# Interface mutations in a minibinder against an ABM domain-containing protein

The target was an ABM domain-containing protein from Actinomycetes.

Target sequence: MSAEASKGEVVVVTRFKVDPANIEELKAKHDSLVSALRPVASGPREAELGRVDDQTWAVVWRWDTAEQLRTAQQNAQSIPEVAAAFALISDVSGEAVEVAQRV

Starting binder sequence: SEEEVEAIVEKVMDFLKPYADVFDDYDDYRRMLRNQVQLARSQGLDLEESVRKVLRGMERMLLREISEEPDPEKAREKARRVREVFEEIL

Computed backbone of the complex, before any changes:
């Protein structure tokens, strides 16, 4: 593994509840918020929305650097598209995972 | 704590309640605030600063919606009112 590939990379996992009837709207809002965030924070590099169970879903966002993540944390809350997505969900929690190895 | 998040949300939304007519859906804004503050707490971010940023986002969302008002004088007055509300709380 190269030190550059593992240095500063962060994966943020955000879990939440969402009404199954709103999943298609959630997908559209997730797409919109990632598109709005990228010019501001230079990321996420990759953004995935996935299902944990019938009511629990998660997004997995990959950031090239912790600095880009910090920029997003400082600016995302004031972006309307981000707020719109948060209107659809509940019981939100998240964690940042520093990447130590990628195989 | 979750009690702290709820207290913050209730305080902010109680302040905004008399101005509910400027919101398209007041409950959506409550949910937006709660979720973003809850996430900020789980990430170890400062809650007071997070609240201020979320309020800025709400203001920007409202101003963008108002800019689509076909009567420019009504849009201008609504925008001024929105800015006054958020200036008071921020």
């Amino acid at each position: 593994m190269s030190a550059e590939a593992s240095k500063g990379e962060v994966v943020v996992v955000t879990r939440f509840k969402v009404d199954p009837a709103n999943i298609e709207e959630l997908k559209a809002k997730h797409d919109s918020l990632v598109s709005a965030l990228r010019p501001v924070a230079s990321g996420p590099r990759e953004a995935e929305l996935g299902r944990v169970d019938d009511q629990t879903w998660a997004v997995v966002w990959r950031w090239d650097t912790a600095e880009q993540l910090r920029t997003a944390q400082q600016n995302a809350q004031s972006i309307p598209e981000v707020a719109a997505a948060f209107a659809l969900i509940s019981d939100v929690s998240g964690e940042a995972v520093e990447v130590a190895q990628r195989v | 704590s979750e009690e702290e998040v709820e207290a913050i949300v209730e305080k902010v939304m109680d302040f905004l309640k008399p101005y509910a007519d400027v919101f398209d859906d007041y409950d959506d804004y409550r949910r937006m605030l709660r979720n973003q503050v809850q996430l900020a707490r789980s990430q170890g971010l400062d809650l007071e600063e997070s609240v201020r940023k979320v309020l800025r986002g709400m203001e920007r969302m409202l101003l963008r919606e108002i800019s689509e008002e076909p009567d420019p004088e009504k849009a201008r007055e609504k925008a001024r009112r929105v800015r006054e509300v958020f200036e008071e709380i921020l």

All structures were computer models, and the effects on binding were predicted from them rather than measured.

## Helix 2 and its surroundings

Step 1 changed binder Arg31 to Leu and Gln38 to Ala. Arg31 had hydrogen-bonded to the backbone of target Ala87, while Gln38 only grazed target Asp91 and Val92. The variant scored below the starting design, which remained the reference, the best design so far and the basis for the next step. No reliable binding arrangement emerged, possibly because a leucine side chain cannot supply arginine's hydrogen bond.

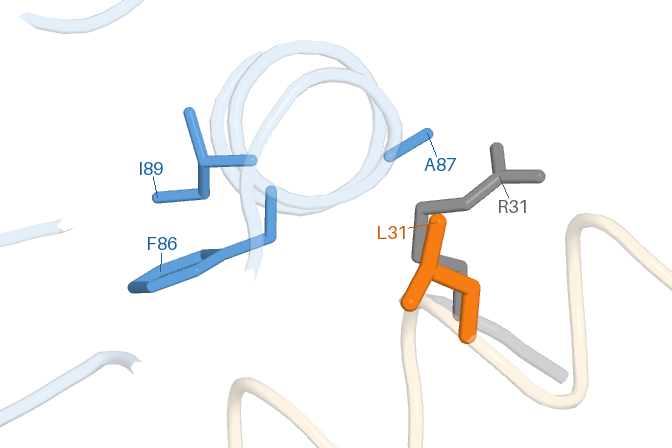
Binder Arg31 to Leu near target Phe86, Ala87 and Ile89, with the old side chain gray, the new one orange and target residues blue. In every panel, a dashed line is a polar contact in that particular model; the discussion ignores those that don't recur across predictions.

Step 2 mutated Asn35 to Thr and Lys53 to Ser. Asn35 had hydrogen-bonded to the target backbone at Phe86 and Ile89, and Lys53 at Gln74. The modelled interaction became much weaker, and the binder's placement was uncertain. Both replacements are polar, but they may not reach the same backbone groups.

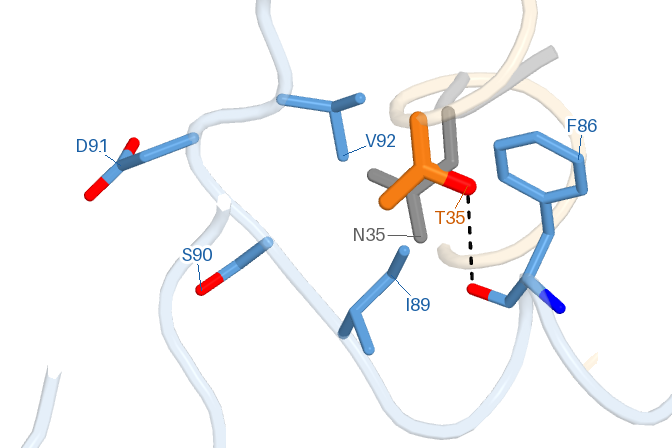
Binder Asn35 to Thr beside target Phe86, Ile89 and Val92.

In step 3, Tyr26 to Met accompanied Asp28 to Ala. Tyr26 had no consistent contact with the target, and Asp28 only brushed target Ala87. The pair gave a predicted gain and was carried forward. Met26 and Ala28 engaged the target no more than their predecessors, so the contacts did not explain the result. Alanine's preference for helices or the removal of a charge may have helped.

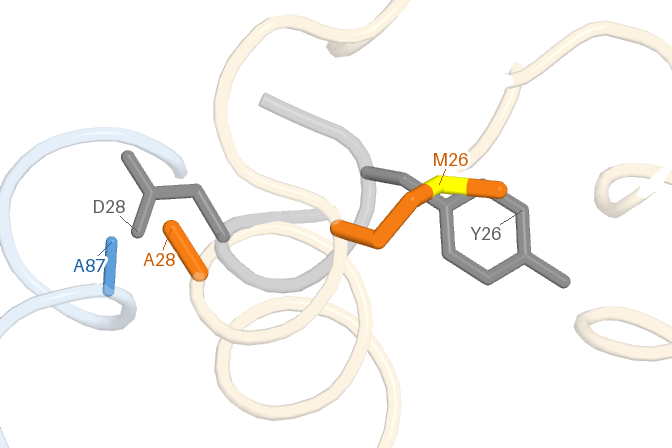
Binder Asp28 to Ala and Tyr26 to Met, shown with target Ala87.

Step 4 combined Arg31 to Met, Gln43 to Ser and Ser50 to Gln. On the target, Arg31 had bonded to and rested against Ala87, Gln43 had grazed Gln73, and Ser50 had hydrogen-bonded to Gln77. A large predicted loss followed, with no dependable model of the complex. Disrupted hydrogen bonding at binder position 31 or 50 was a plausible cause.

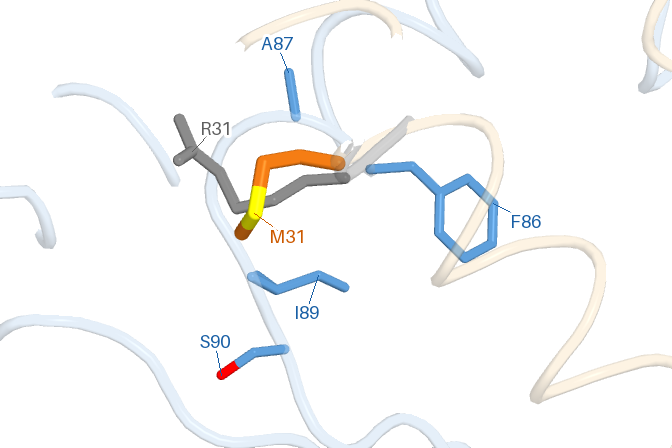
Binder Arg31 to Met near target Phe86, Ala87, Ile89 and Ser90.

## The adjoining faces of helices 2 and 3

Step 5 changed Gln36 to Tyr and Gly57 to Lys. Gln36 had lain against target Phe86, and Gly57 had lightly touched target Gln77, Ser78 and Pro80. This variant scored far below the reference and could not be placed with confidence. Both mutations added bulk, and either might have crowded the interface.

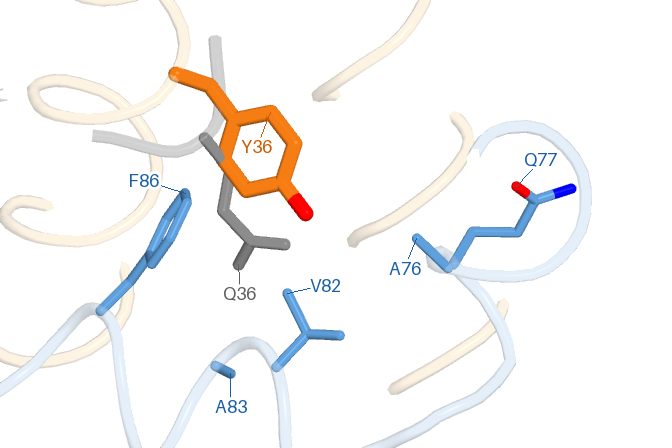
Binder Gln36 to Tyr among target Gln77, Val82, Ala83 and Phe86.

Step 6 introduced Gln38 to Arg, Ser50 to Lys and Gly57 to Arg. Ser50 had hydrogen-bonded to target Gln77, whereas Gln38 had only skimmed target Val92, and Gly57 the target surface around Ser78. The predicted loss was large, and the new contacts could not be assigned. Long, positively charged side chains may have lacked room where serine and glycine had been.

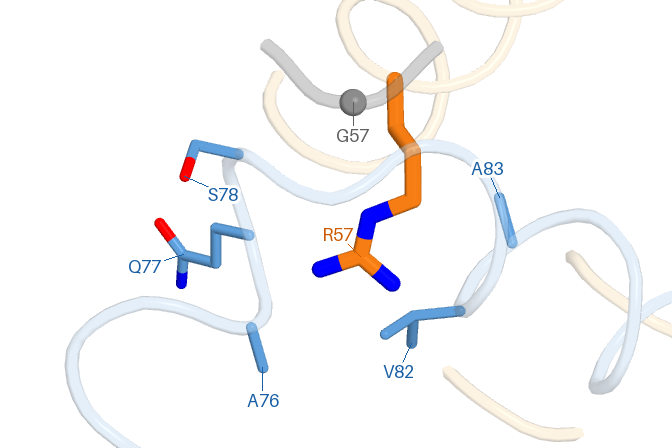
Binder Gly57 to Arg near target Gln77, Ser78, Val82 and Ala83.

Step 7 paired Arg31 to Thr with Lys53 to Pro. The old residues had bonded to the target backbone at Ala87 and Gln74, respectively, and Lys53 also leaned on target Gln77. The modelled interaction weakened greatly, leaving no well-defined complex. Besides removing those bonding groups, the mutations put a proline within helix 3, which probably distorted it.

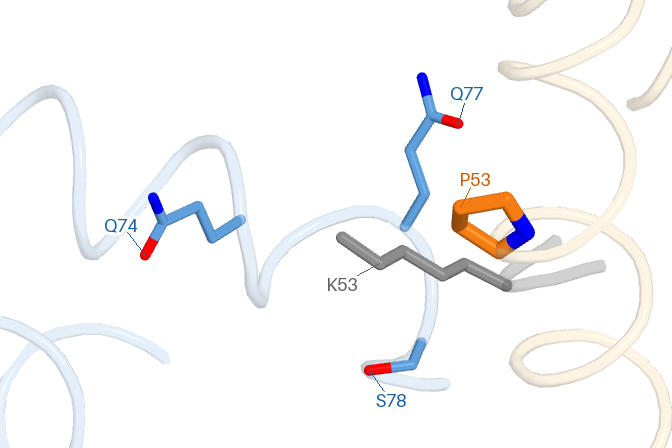
Binder Lys53 to Pro opposite target Gln74, Gln77 and Ser78.

In step 8, Lys53 to Ala and Gly57 to Ala altered helix 3 alone. Lys53 had engaged target Gln74 and Gln77, while Gly57 sat just within reach of target Gln77, Ser78 and Pro80. The design fell far below the reference, with its position on the target unresolved. The loss of lysine's contacts could account for this, or even a methyl group may have been too much at position 57.

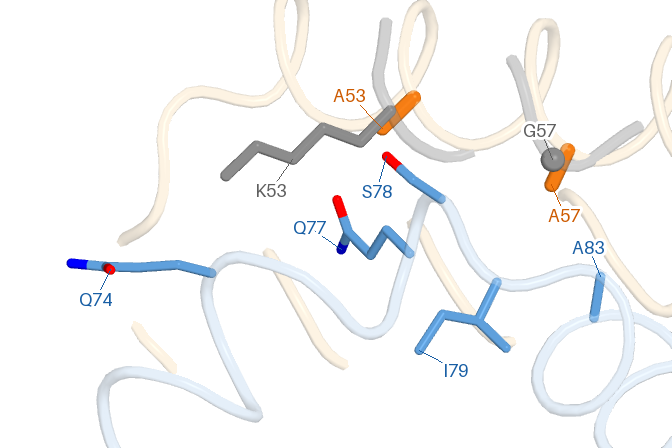
Binder Lys53 to Ala and Gly57 to Ala with target Gln74, Gln77, Ser78 and Ala83.

## The connecting loop and its flanking helices

Step 9 changed Gln36 to Leu, Leu45 to Phe and the binder's own Ile89 to Leu. Gln36 had contacted target Phe86, and Leu45, in the loop between helices 2 and 3, had contacted target Gln73. Binder Ile89, in helix 4, had no lasting target contact. The modelled interaction became much stronger, and this variant became the reference.

Leu36 now packed against target Val82 as well as Phe86, and Phe45 spread across target Arg70, Gln73 and Gln74, while Leu89 stayed out of the interface. Binder Met32 gained contact with target Phe86, and the backbone of binder Gln43 bonded to target Arg70. In exchange, Asn35 stopped packing against target Ile89, and Lys53 lost its bond to target Gln74. A better nonpolar match at position 36 and a broad ring at position 45 probably outweighed these losses, although their contributions could not be separated.

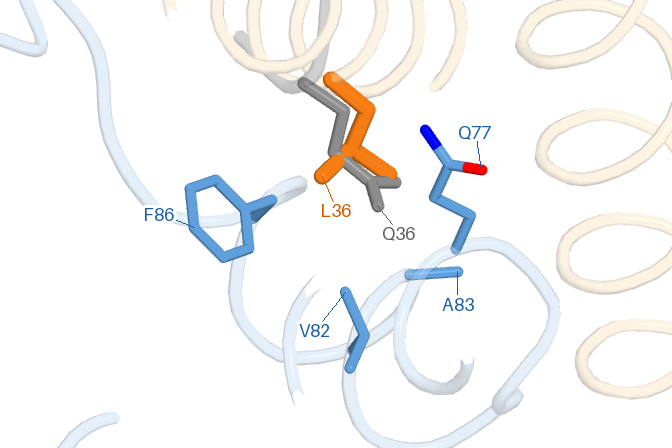
Binder Gln36 to Leu among target Gln77, Val82, Ala83 and Phe86.

Step 10 mutated Arg31 to Glu and Arg56 to Trp. Arg31 had bonded to the backbone of target Ala87, and Arg56 had scarcely reached target Ser78. The result was a large predicted loss. Glu31 only brushed target Ile89, Ser90 and Asp91. Trp56 settled against target Ser78 and binder Ala40 against target Gln77, but hydrogen bonds from Asn35 to target Phe86 and from Arg60 to target Ser78 disappeared. Glutamate cannot donate a bond to a backbone carbonyl, and the added packing apparently did not compensate.

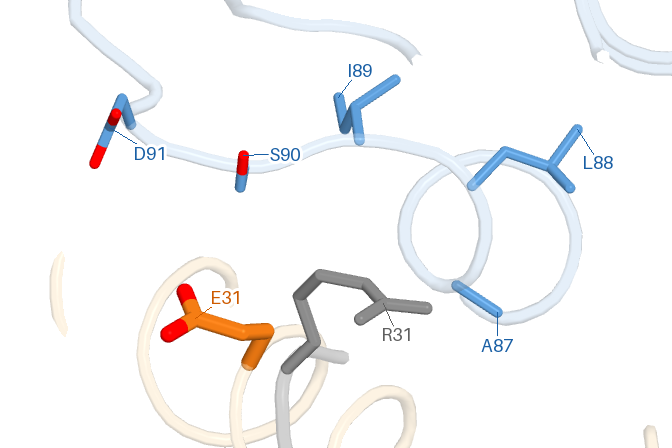
Binder Arg31 to Glu beside the target segment from Ala87 to Asp91.

Step 11 combined Ala28 to Met with Met61 to Tyr. Ala28 had grazed target Ala87, and Met61 had covered target Pro80, Ala83 and Ala84. The variant scored far below the reference. Met28 made fuller contact with target Ala87, but Tyr61 did not retain target Ala83. Binder Met32 and Leu36 also lost their packing against target Phe86 and Val82, respectively. A rigid ring may have fitted this patch less well than flexible methionine and disturbed its neighbours.

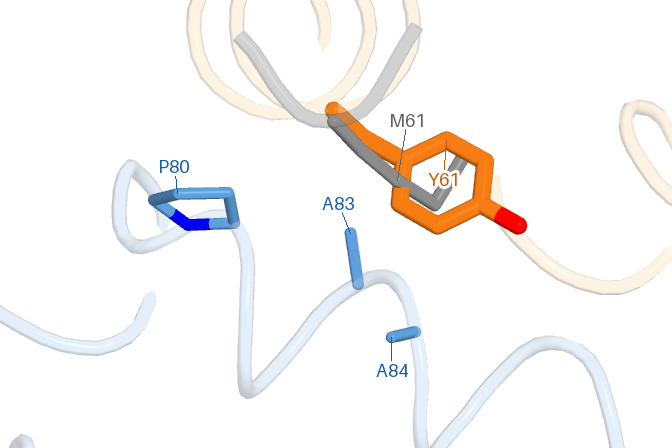
Binder Met61 to Tyr over target Pro80, Ala83 and Ala84.

Step 12 comprised Leu39 to Val, Met58 to Gln and Arg60 to Lys. On the target, Leu39 had met Phe86 and Met58 had skimmed Ala83, while Arg60 had lain against Pro80 and bonded to the backbone and side chain of Ser78. The modelled interaction got weaker. Val39 and Gln58 kept similar contacts, but Lys60 merely grazed target Pro80. Binder Met61 lost target Ala83 and Ala84, and Leu36 traded target Val82 for Ala83. Lysine preserved the charge, so arginine's branched hydrogen-bonding group may have been what was missing.

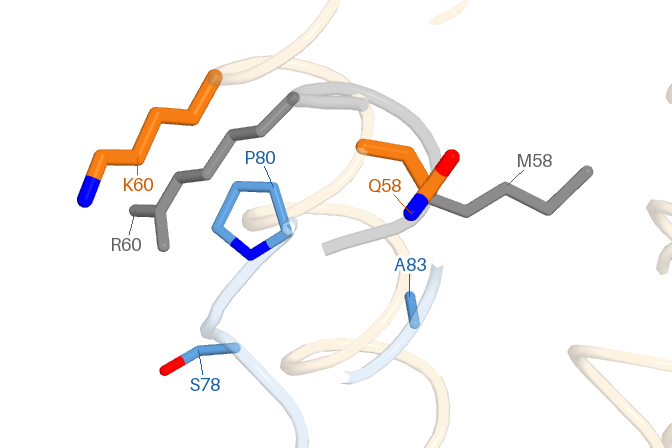
Binder Arg60 to Lys and Met58 to Gln with target Ser78, Pro80 and Ala83.

Step 13 changed Val54 to Ile and Glu69 to Met. Val54 had lightly touched target Gln77, and Glu69, in a binder loop, had no persistent target contact. The variant scored above the reference and replaced it. Ile54 still only brushed target Gln77, and Met69 remained outside the interface. The contacts offered no explanation, though improved packing within the binder was possible.

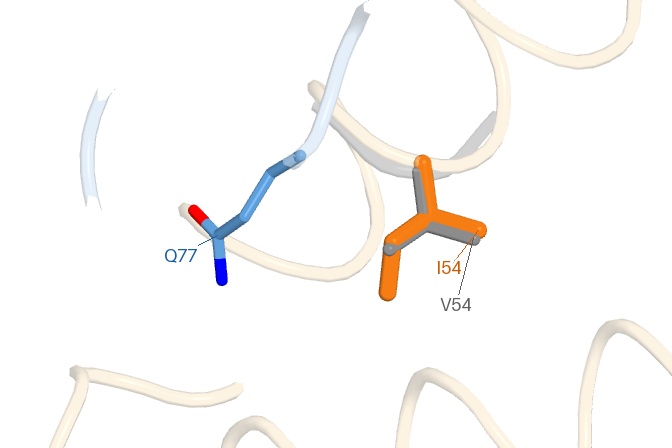
Binder Val54 to Ile next to target Gln77.

In step 14, the mutations were Gln43 to Ser and Phe45 to Ser. Gln43 had touched target Gln73 and bonded through its own backbone to target Arg70, while Phe45 had covered both residues and target Gln74. A predicted loss resulted. Neither serine held a steady target contact. Binder Asn35 and Leu39 picked up target Val92, and Lys53 regained its bond to target Gln74, but these gains seemingly could not replace the contacts around the loop.

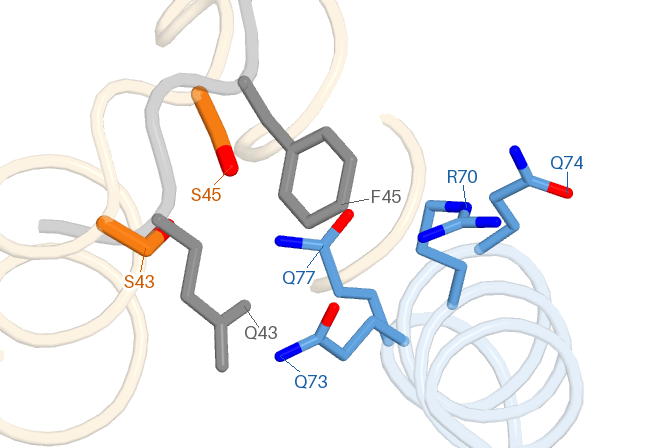
Binder Phe45 to Ser and Gln43 to Ser facing target Arg70, Gln73, Gln74 and Gln77.

## Contacts from target Ser78 to Ser90

Step 15 paired Asn35 to Phe with Met61 to Trp. Asn35 had bonded to the target backbone at Phe86 and Ile89, and Met61 had rested on target Pro80, Ala83 and Ala84. The modelled interaction was far weaker, and no trustworthy arrangement was found. Phenylalanine cannot reproduce the amide's hydrogen bonds, and either ring may have been too bulky.

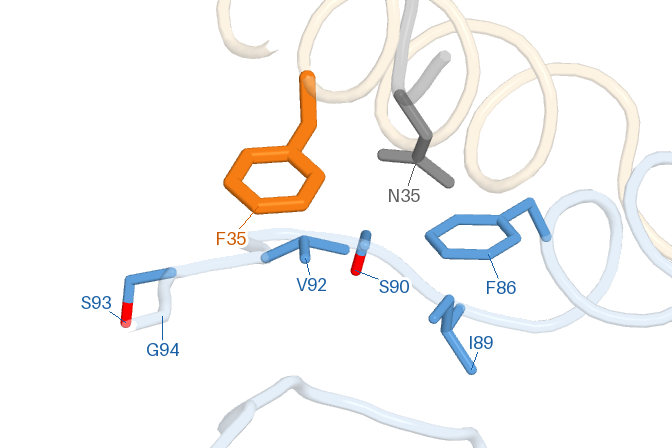
Binder Asn35 to Phe, with the variant overlaid on the reference pose, near target Phe86, Ile89 and Val92.

Step 16 mutated Arg31 to Ala and Lys53 to Tyr. Arg31 had bonded to target Ala87 and lain along target Ile89 and Ser90, while Lys53 had contacted target Gln77. The design scored far below the reference, and its binding geometry was uncertain. Alanine lacks arginine's reach and bonding group, a likely cost, although tyrosine may also have fitted poorly.

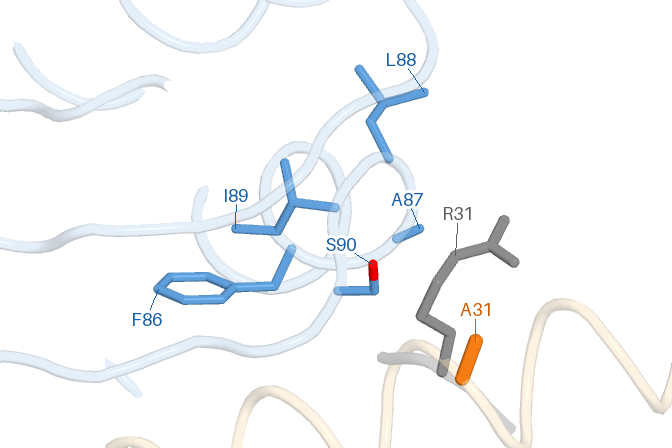
Binder Arg31 to Ala beside target Ala87, Ile89 and Ser90.

Step 17 introduced Met32 to Ile, Gln43 to Ile and Met61 to Asn. On the target, Met32 had contacted Ala83, Phe86 and Ala87, Gln43 had engaged Arg70 and Gln73, and Met61 had spanned Pro80, Ala83 and Ala84. The predicted loss was large. The binder shifted, bringing Ile43 against target Gly94 and Glu95. Ile32 no longer reached target Phe86, Asn61 kept only target Pro80, and binder Arg31 and Phe45 lost some packing. Replacing the methionines with shorter side chains may have loosened the nonpolar contacts that set the binder's position.

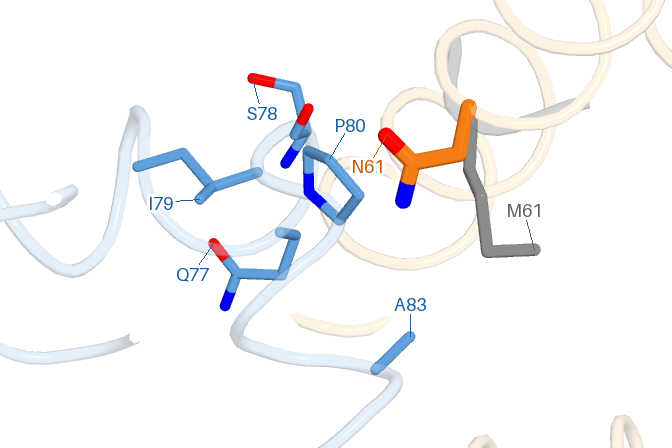
Binder Met61 to Asn, with the earlier binder overlaid on the new pose, near target Ser78, Pro80 and Ala83.

Step 18 changed Ala28 to Leu, Arg60 to Leu and Arg64 to Asn. Ala28 had skimmed target Ala87, Arg60 had bonded to target Ser78 and touched Pro80, and Arg64 had formed a salt bridge with target Glu81. The modelled interaction weakened. Leu28 lay against target Ala87 and Leu60 against target Pro80, which Asn64 hardly reached. Binder Met32 lost target Phe86, and Leu36 moved from target Val82 to Ala83. The missing hydrogen bonds and salt bridge probably cost more than the new packing returned.

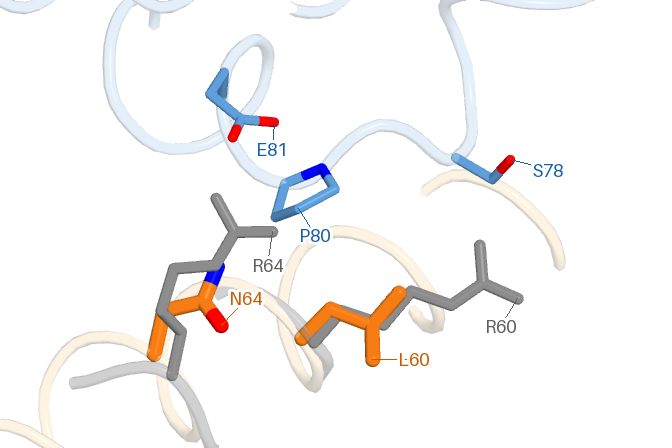
Binder Arg60 to Leu and Arg64 to Asn with target Ser78, Pro80 and Glu81.

## The interface as a whole

The best design came from step 13 and was predicted to interact far more strongly than the starting binder. It carried Tyr26 to Met, Asp28 to Ala, Gln36 to Leu, Leu45 to Phe, Val54 to Ile, Glu69 to Met and Ile89 to Leu, and its interface was modelled with confidence.

Final binder sequence: SEEEVEAIVEKVMDFLKPYADVFDDMDAYRRMLRNLVQLARSQGFDLEESVRKILRGMERMLLREISEMPDPEKAREKARRVREVFEELL

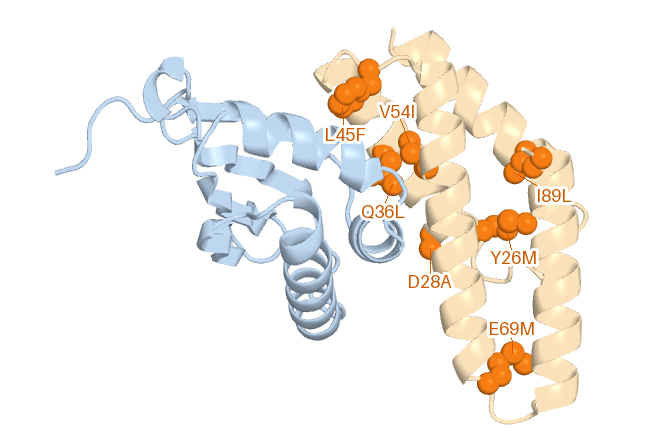
The final complex, with the target pale blue, the binder pale orange and side chains that differ from the start as orange spheres.

The predictions favored medium-sized nonpolar side chains over the target helix from Pro80 to Ala87. Binder Met32, Leu36 and Leu39 gathered around target Phe86, while Met61 covered target Pro80, Ala83 and Ala84. In the binder loop, the favored design placed an aromatic ring, Phe45, across target Arg70, Gln73 and Gln74, with binder Gln43 alongside.

Around this packing, the predictions favored polar groups of suitable reach. Binder Arg31 and Asn35 bonded to the target backbone at Phe86, Ala87 and Ile89. Binder Ser50 and Lys53 met target Gln77, Arg60 bonded to target Ser78, and Arg64 paired with target Glu81.

The models argued against replacing these polar residues, enlarging binder Gly57, putting proline in helix 3, trimming binder positions 43 and 45 to serine, or exchanging Met61 for an aromatic or short polar residue. Because every step combined mutations, these preferences were inferred from patterns, and no single mutation's effect was isolated.